Mutating a nanobody against a bacterial NIPSNAP domain-containing protein

The target is a bacterial NIPSNAP domain-containing protein, with this sequence: MIIERLTFHVKYGQGDALLGVIREFSKKFASELTGSNNGFRVCTDQTGPMFTVTWDTEFPNLKTWADFEEKSQSVFAREDWQAWFAKMQPLVERGERQLLSVVDM

The starting nanobody, numbered sequentially along the chain, is: EVQLVESGGGLVQAGGSLRLSCAASGSTFSRYPAGWYRQAPGKQRVVVASITSKGETNYSNSVKGRFTISRDNAKNTVYLQMNSLKPEDTAVYYCWLLESLVDFYWGQGTQVTVSS

The predicted pose of the binder on its target:
């Protein structure tokens, strides 16, 4: 199993606004981007730096992740998605992406 | 480090044409969607056009039929051909490259001014 983790370092005081924008994404785009086999989870940091949000998306394997990256470009090219992204981007100071392999213990 | 450099802006009469270019460096450009947005003085930025790595294009209704986006992956360049220009097309035009939701890049912009 592969996890793509996006970490958002959110501008001071904009955490709730970012979560609202992510909920809008979930309503408008998630079903056409993620199948029933893809899960995602959004978390805020309880103990570390304030205004940190993680967005994890699970994939069965690296090939499925690569297929998702390619397929998603058609959605990201659309005007409706770009309008959503324009709301999200100003709320974020910076971010990182990790591609993680899940280890069975 | 990803860098985008726009060029080709200028002053043009209404009904005229301009071709904008955007050169990318520091990225595997050919793998990612790119596009253009514009911002007029005192207004919010708006999306103009976008193109996927496979060449699928999208246009805002205000430019559809007049503007054409294209890319040359060998040169790491995206273009915007702007025809039948109108005064309302006056703005700073920015190219963008989207590597992920957290890796979004844009250039310094190029001014386009359309006189009536």
């Amino acid at each position: 199993m592969i996890i793509e983790r996006l970490t958002f370092h959110v501008k001071y005081g904009q955490g709730d606004a970012l979560l609202g924008v992510i909920r809008e994404f979930s309503k408008k785009f998630a079903s056409e981007l993620t199948g029933s086999n893809n899960g995602f989870r959004v978390c805020t940091d309880q103990t570390g730096p304030m205004f940190t949000v993680t967005w994890d998306t699970e994939f069965p394997n690296l090939k499925t992740w690569a297929d998702f990256e390619e397929k998603s470009q058609s959605v990201f090219a659309r005007e409706d998605w770009q309008a959503w992204f324009a709301k999200m981007q100003p709320l974020v100071e910076r971010g990182e992406r990790q591609l993680l392999s899940v280890v069975d213990m | 480090e990803v860098q985008l450099v726009e060029s080709g802006g200028g002053l043009v009469q209404a009904g005229g044409s301009l071709r904008l270019s955007c050169a990318a460096s520091g990225s595997t450009f050919s793998r990612y969607p790119a596009g253009w947005y514009r911002q007029a003085p005192g207004k919010q930025r708006v999306v103009v056009a976008s193109i996927t790595s496979k060449g699928e294009t999208n246009y805002s209704n205000s430019v559809k039929g007049r503007f054409t986006i294209s890319r040359d992956n060998a040169k790491n360049t995206v273009y915007l051909q702007m025809n039948s220009l109108k005064p309302e097309d006056t703005a700073v035009y920015y190219c963008w490259l989207l590597e992920s939701l957290v890796d979004f890049y844009w250039g310094q912009g190029t001014q386009v001014t359309v006189s009536s």

All structures and binding effects here are computed rather than measured, so they may be mistaken.

The K54R, N58D, V102D variant shows much poorer predicted binding than the starting design, our first parent. In the parent's CDR2, Lys54 forms a salt bridge with target Glu70 and Asn58 rests on target Ala77. Val102, in CDR3, sits against the target's strand residues Leu6, Phe8, Gly95 and Glu96. The variant has no reliable pose. A carboxylate beside nonpolar side chains and a glutamate makes V102D a plausible culprit, but the mutations cannot be separated.

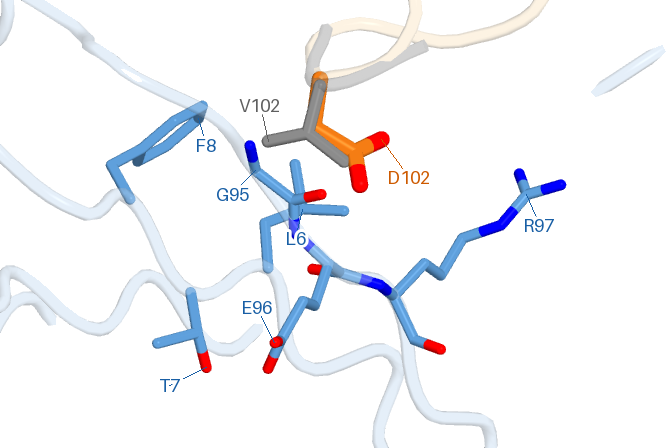
V102D with target Leu6, Phe8, Gly95 and Glu96, showing the old side chain in gray, the new one in orange and the target's residues in blue. Each close-up shows one of several predicted models, with close polar atoms joined by dashes; the text goes by what most predictions agree on, which may be fewer bonds.

For W96E, the computed verdict is that binding worsens. Trp96, in CDR3, lies against Gln82 on a target helix, whereas the glutamate hydrogen-bonds to target Gln89. In the framework, Arg45 loses its own bond to Gln89 and Tyr37 gains one to Gln82. The rearranged hydrogen bonds apparently cannot replace the broad surface of the indole.

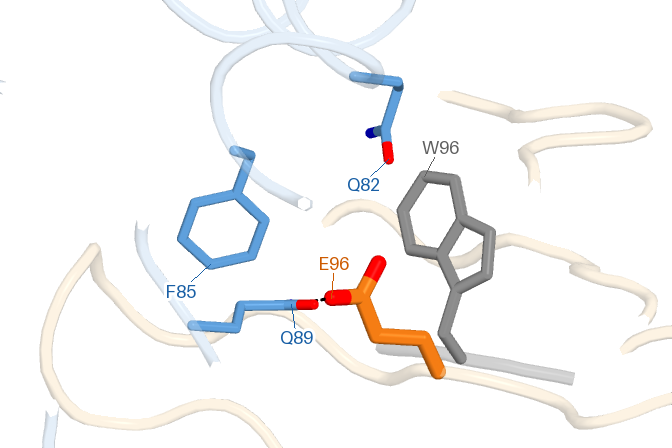
W96E with target Gln82, Phe85 and Gln89.

If T52V, S53A and W96I are introduced together, binding is expected to weaken. In the parent's CDR2, Thr52 leans on target Gln73 and Ser53 hydrogen-bonds to it, but their nonpolar replacements only graze it. Ile96 meets target Phe85 instead of Gln82. The binder also loses the Arg45 and Glu56 hydrogen bonds, to target Gln89 and Ser74, and the contact from Leu101 to Phe85. Either the missing hydroxyls or the missing indole could be responsible.

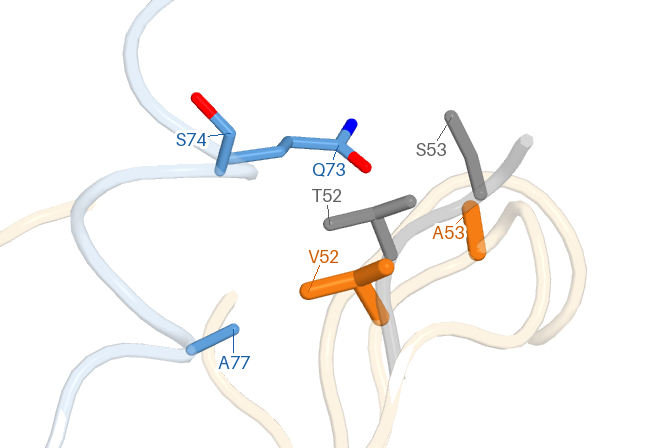
T52V and S53A with target Gln73, Ser74 and Ala77.

W96N, placed in the parent, seems unfavorable to binding in the model. The asparagine gives up the contact with target Gln82 and hardly reaches Gln89. Binder Tyr37 again picks up Gln82, while Arg45 and Glu56 lose their hydrogen bonds. Since a neutral replacement fails as the acidic one does, the likely problem is the loss of the large ring.

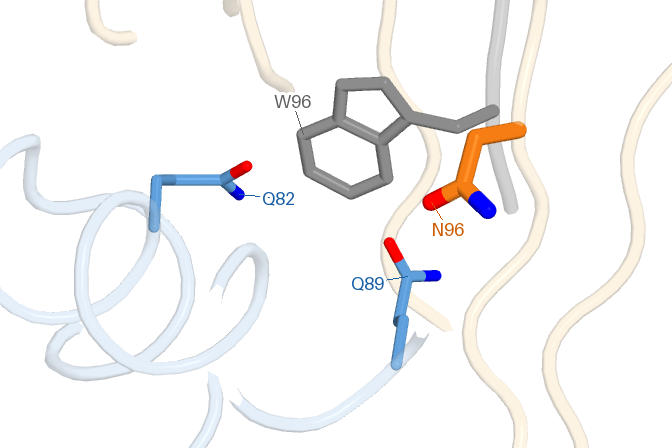
W96N with target Gln82 and Gln89.

Predicted affinity for the E99L variant goes down. This CDR3 position only brushes target Glu69 and Arg97 with either side chain, so the contacts do not explain the result. Perhaps an exposed position near charged residues simply suits glutamate better than leucine.

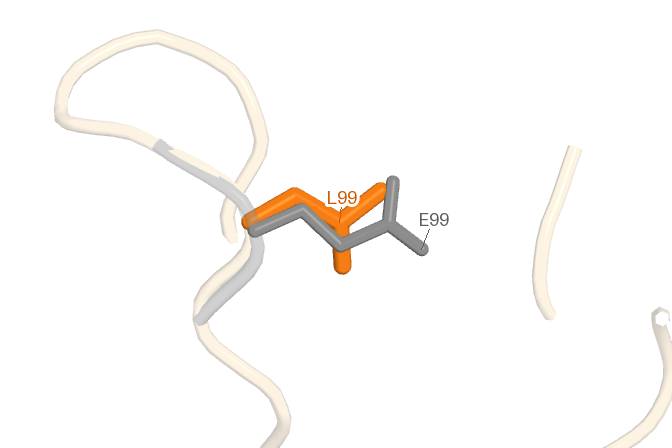
E99L, with no target residue close enough to be drawn.

What P33L does to modelled binding is improve it, and this variant becomes the parent. Pro33, in CDR1, contacts only Gln73 on the target, while leucine also reaches Phe76 and Ala77 on the same helix. The longer side chain appears to cover a nonpolar patch that proline leaves open. CDR3 benefits too: Glu99 forms a salt bridge with target Arg97, and Leu101 adds contacts with target Phe8 and Met88.

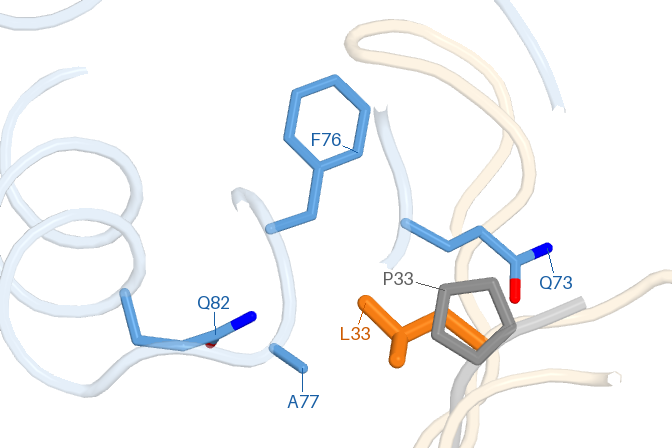
P33L with target Gln73, Phe76, Ala77 and Gln82.

The F104G variant shows weaker computed binding. Phe104, in CDR3, lies across target Phe85 and Gln89, and glycine keeps no lasting contact. Framework Trp106 now meets Phe85, but binder Leu101 loses target Met88. Removing the side chain probably leaves this helix face poorly covered, and may also loosen the loop.

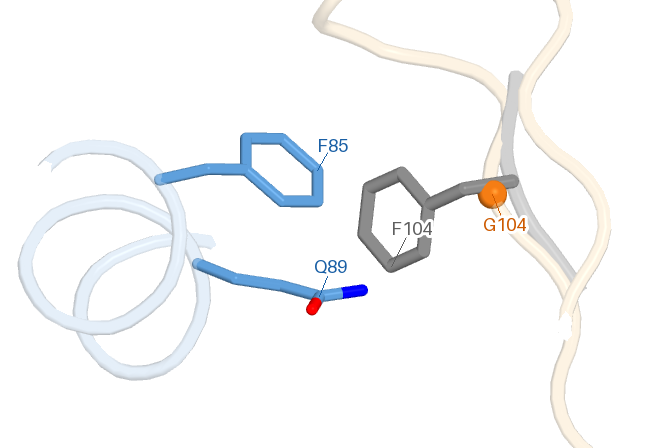
F104G with target Phe85 and Gln89.

For S100R, the prediction is that binding holds about steady, so the parent stays. Ser100, in CDR3, rests against target Arg97. Arginine keeps that contact, reaches target Glu69 and forms a salt bridge with target Glu4. However, binder Glu99 ends up near the like charge of Glu69, Leu101 loses target Met88, and Val102 loses a contact with Arg97. The gains and losses seem to cancel.

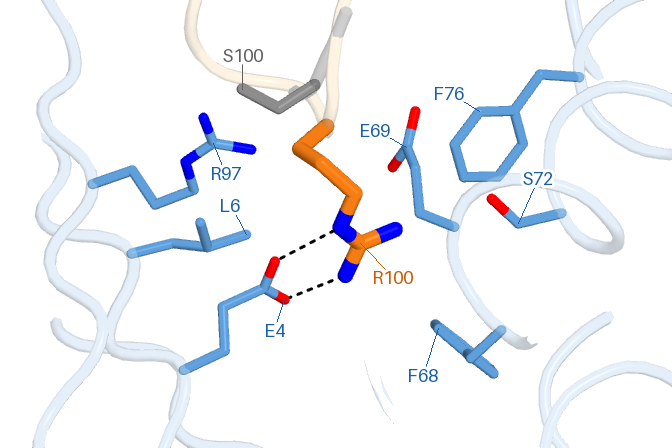
S100R with target Glu4, Leu6, Glu69 and Arg97.

If L33I is introduced, binding is predicted to weaken. Isoleucine holds on to target Phe76 but lets go of Gln73 and Ala77, and the salt bridge from binder Glu99 to target Arg97 disappears. The two side chains are isomers, so shape is the likely issue: isoleucine branches nearer the backbone and presumably cannot spread over the helix as leucine does.

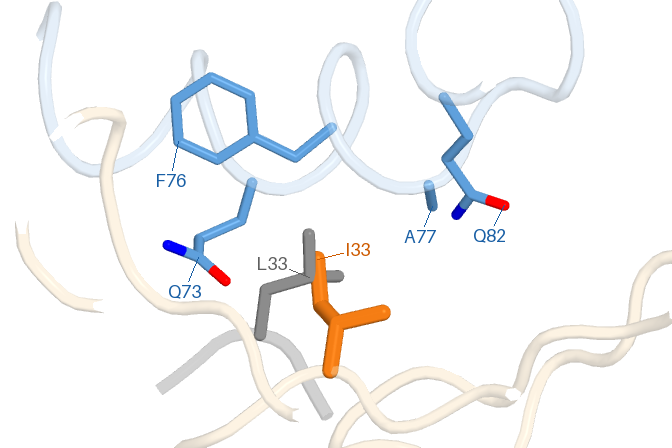
L33I with target Gln73, Phe76 and Ala77.

In the model, L33S looks strongly unfavorable to binding. Serine hydrogen-bonds to target Gln73 but gives up leucine's packing against Gln73, Phe76 and Ala77, and binder Leu101 slips off target Phe85. Taken with proline and isoleucine, this suggests that the position needs both nonpolar bulk and reach.

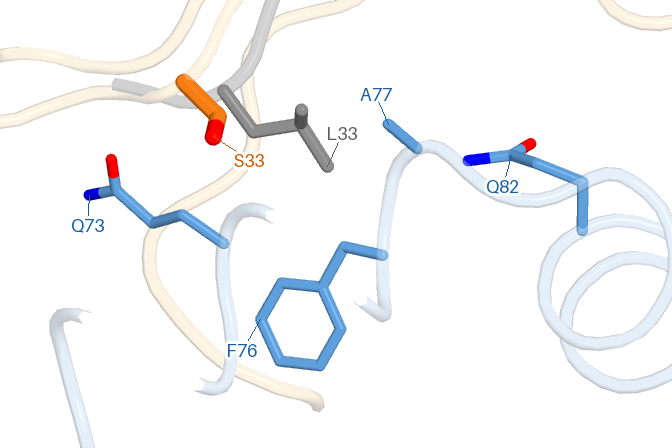
L33S with target Gln73, Phe76 and Ala77.

Predicted affinity for the F104D variant goes up, making it the new parent, with Leu33 retained. Aspartate still lies against target Phe85, and it hydrogen-bonds to Gln89 where phenylalanine only made contact. Binder Val47 gains target Glu79 and Trp96 gains Phe85, although Leu101 loses target Phe8, Trp84 and Met88. Read alongside the glycine result, this suggests that the position needs a side chain to engage the helix, but not necessarily a ring.

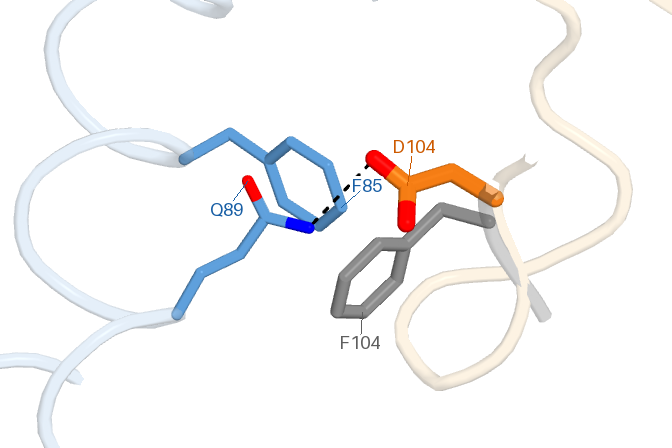
F104D with target Phe85 and Gln89.

What L101Q does to computed binding is reduce it sharply. Leu101, in CDR3, nestles among target Leu6 and Trp55 from the strands and Trp81 and Phe85 from a helix. Glutamine keeps Leu6 and meets Phe76 but loses the other aromatics. An amide is costly to bury without hydrogen-bond partners, which probably explains its poor fit in this hydrophobic pocket.

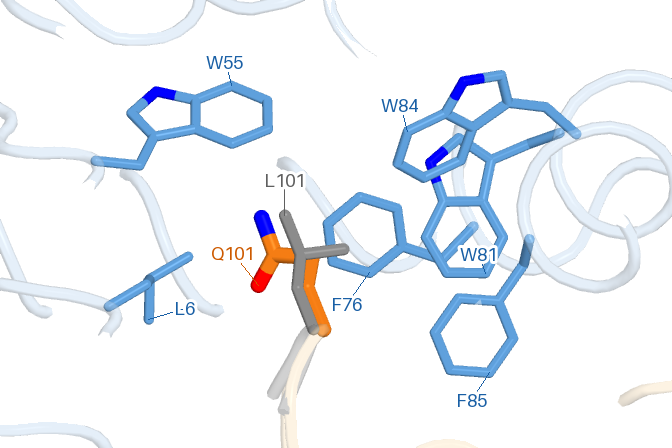
L101Q with target Leu6, Trp55, Phe76, Trp81 and Phe85.

The N58Y variant shows better predicted binding and takes over as the parent. Asn58 contacts only Ala77 on the target. Tyrosine keeps that contact, lies against the target's loop residue Arg78 and hydrogen-bonds to the backbone of Ser74. Nearby, binder Ser50 gains a hydrogen bond to target Gln82. A flat ring tipped with a hydroxyl seems well suited to this partly polar end of the helix.

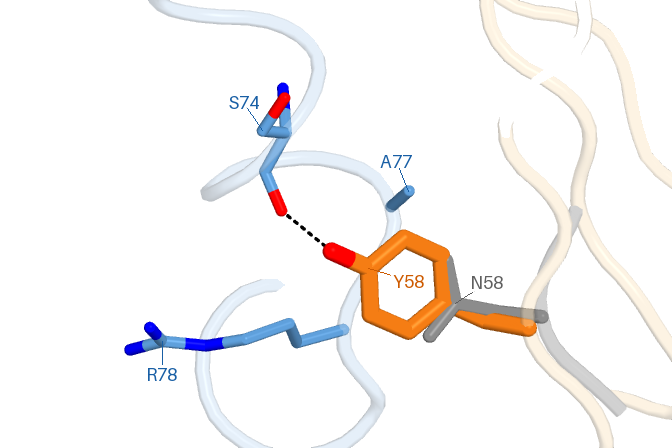
N58Y with target Ser74, Ala77 and Arg78.

For T52V, L98Q and L101D together, the computed verdict is much worse binding. In the parent, Thr52 contacts target Gln73, Leu98 in CDR3 sits against target Phe76, Trp81 and Phe85, and Leu101 occupies the adjoining pocket. The model cannot place the variant with any certainty. Putting an amide and a charge into that aromatic cluster is the likely cause, consistent with L101Q, though the individual contributions are unknown.

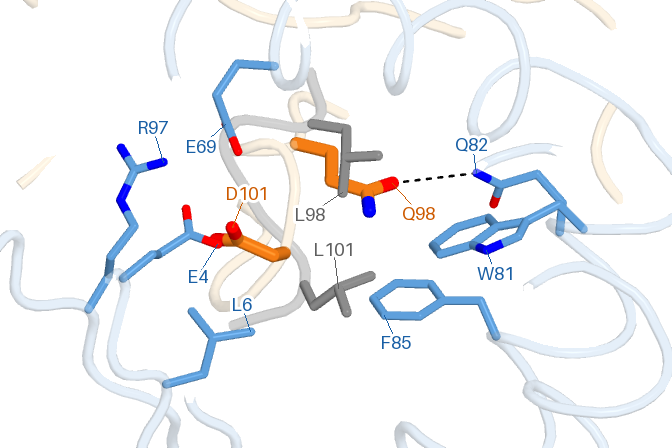
L98Q and L101D with target Leu6, Trp81, Phe85 and Arg97.

If S50I is introduced, binding is expected to fall. Ser50, in CDR2, hydrogen-bonds to the backbone of target Ala77 and to Gln82. Isoleucine still touches Ala77 but makes neither bond. Binder Val47 and Trp96 lose target Glu79 and Gln82 respectively, and Leu101 trades target Phe85 for Phe76. The missing hydroxyl probably matters, and the extra bulk may disturb neighboring contacts.

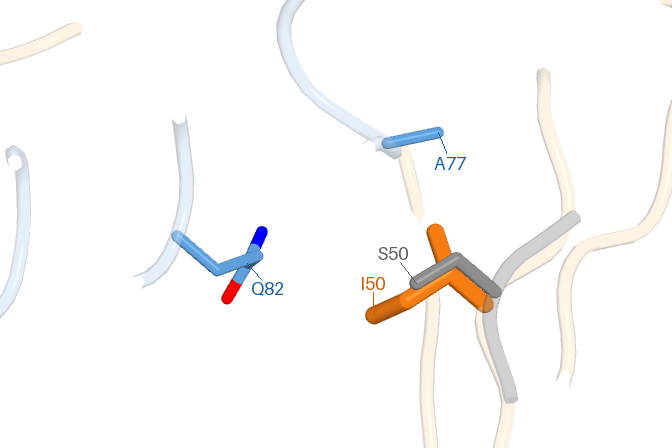
S50I with target Ala77 and Gln82.

The combination of Y32Q, L98F and D103S appears favorable to modelled binding, and all three pass into the new parent. Position 32, in CDR1, only skims target Gln73 before and after, and position 103, in CDR3, has no persistent contact either way. Phe98 meets the same target residues as leucine, namely Phe76, Trp81 and Phe85, while binder Leu101 regains target Trp84. A ring may fill this aromatic cluster more snugly, but no variant isolates L98F.

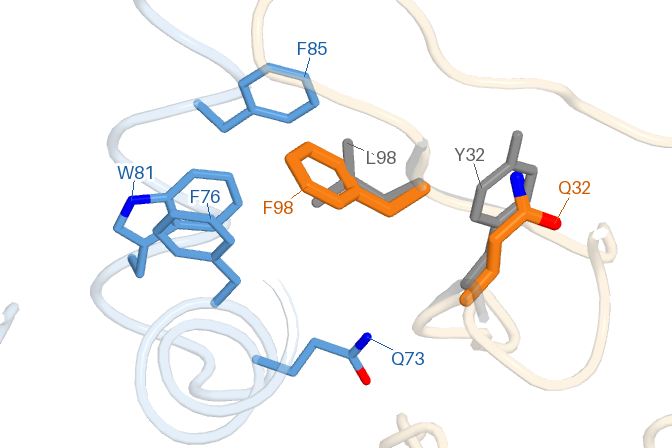
L98F and Y32Q with target Gln73, Phe76, Trp81 and Phe85.

Predicted affinity for the S50G variant drops. Glycine loses both the contact with target Ala77 and the hydrogen bond to its backbone, and a new contact between binder Tyr58 and target Ser74 does not compensate. With both a larger and a smaller replacement faring worse, serine's hydroxyl looks like the useful feature.

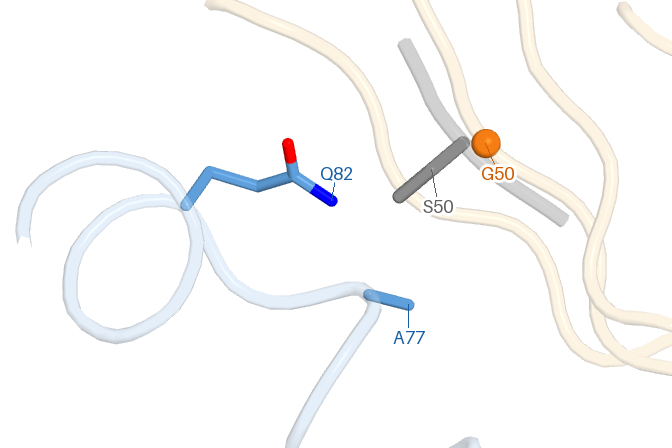
S50G with target Ala77 and Gln82.

What S53P, Y58T and D104Q together do to predicted binding is reduce it greatly. Pro53 touches target Gln73 but, with neither a hydroxyl nor a backbone NH, loses serine's hydrogen bonds to it. Thr58 bonds to the backbone of target Ala77 but gives up Ser74 and Arg78. Binder Leu33 and Val47 also lose target Gln73 and Glu79 respectively. Gln104 preserves aspartate's contacts, so the CDR2 mutations are the likelier cause, though this is untested.

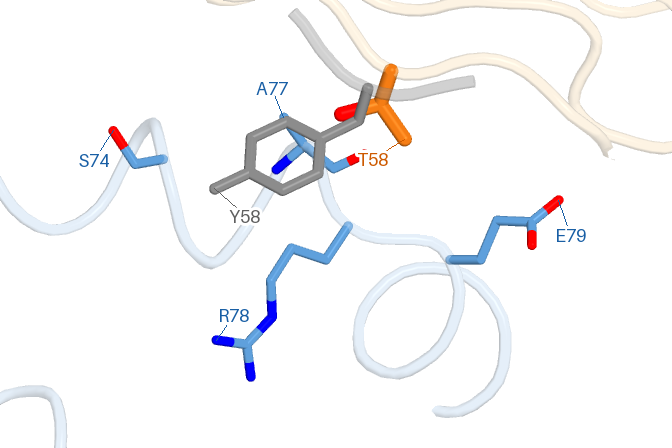
Y58T with target Ser74, Ala77, Arg78 and Glu79.

The best design overall carries Y32Q, P33L, N58Y, L98F, D103S and F104D. It has a confidently modelled interface and is predicted to bind far better than the start.

Its sequence is: EVQLVESGGGLVQAGGSLRLSCAASGSTFSRQLAGWYRQAPGKQRVVVASITSKGETYYSNSVKGRFTISRDNAKNTVYLQMNSLKPEDTAVYYCWLFESLVSDYWGQGTQVTVSS

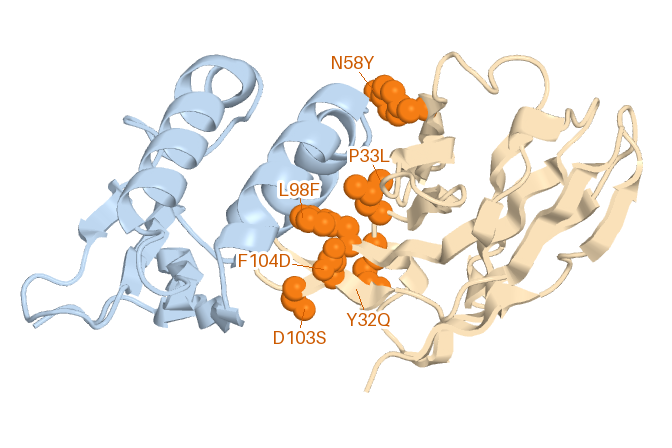
The whole final complex, with the target in pale blue, the binder in pale orange and the side chains that differ from the start as orange spheres.

The predictions favor a binder whose CDR3 brings hydrophobic side chains to the region where the target's helices meet its strands. Leu101 fits among target Leu6, Trp55, Trp81, Trp84 and Phe85, with Phe98 against Phe76, Trp81 and Phe85, and Val102 over Leu6 and Phe8. Binder position 96 does best with a large tryptophan on target Gln82 and Phe85, and position 33 with leucine spanning target Gln73, Phe76 and Ala77.

Around that core, they favor well-placed polar groups. Binder Ser50 bonds to the backbone of target Ala77, Ser53 to Gln73, and Asp104 to Gln89, while Tyr58 rests on target Arg78 and bonds to the backbone of Ser74. Binder Lys54 and Glu99 pair with target Glu70 and Arg97.

The predictions argue against polar or charged side chains in the hydrophobic core, most clearly at binder position 101. They also disfavor shrinking Trp96, shortening or reshaping Leu33, removing the hydroxyl at 50, and putting leucine at 99 or glycine at 104. An added hydrogen bond or salt bridge is no guarantee of better modelled binding when existing packing is lost along the way.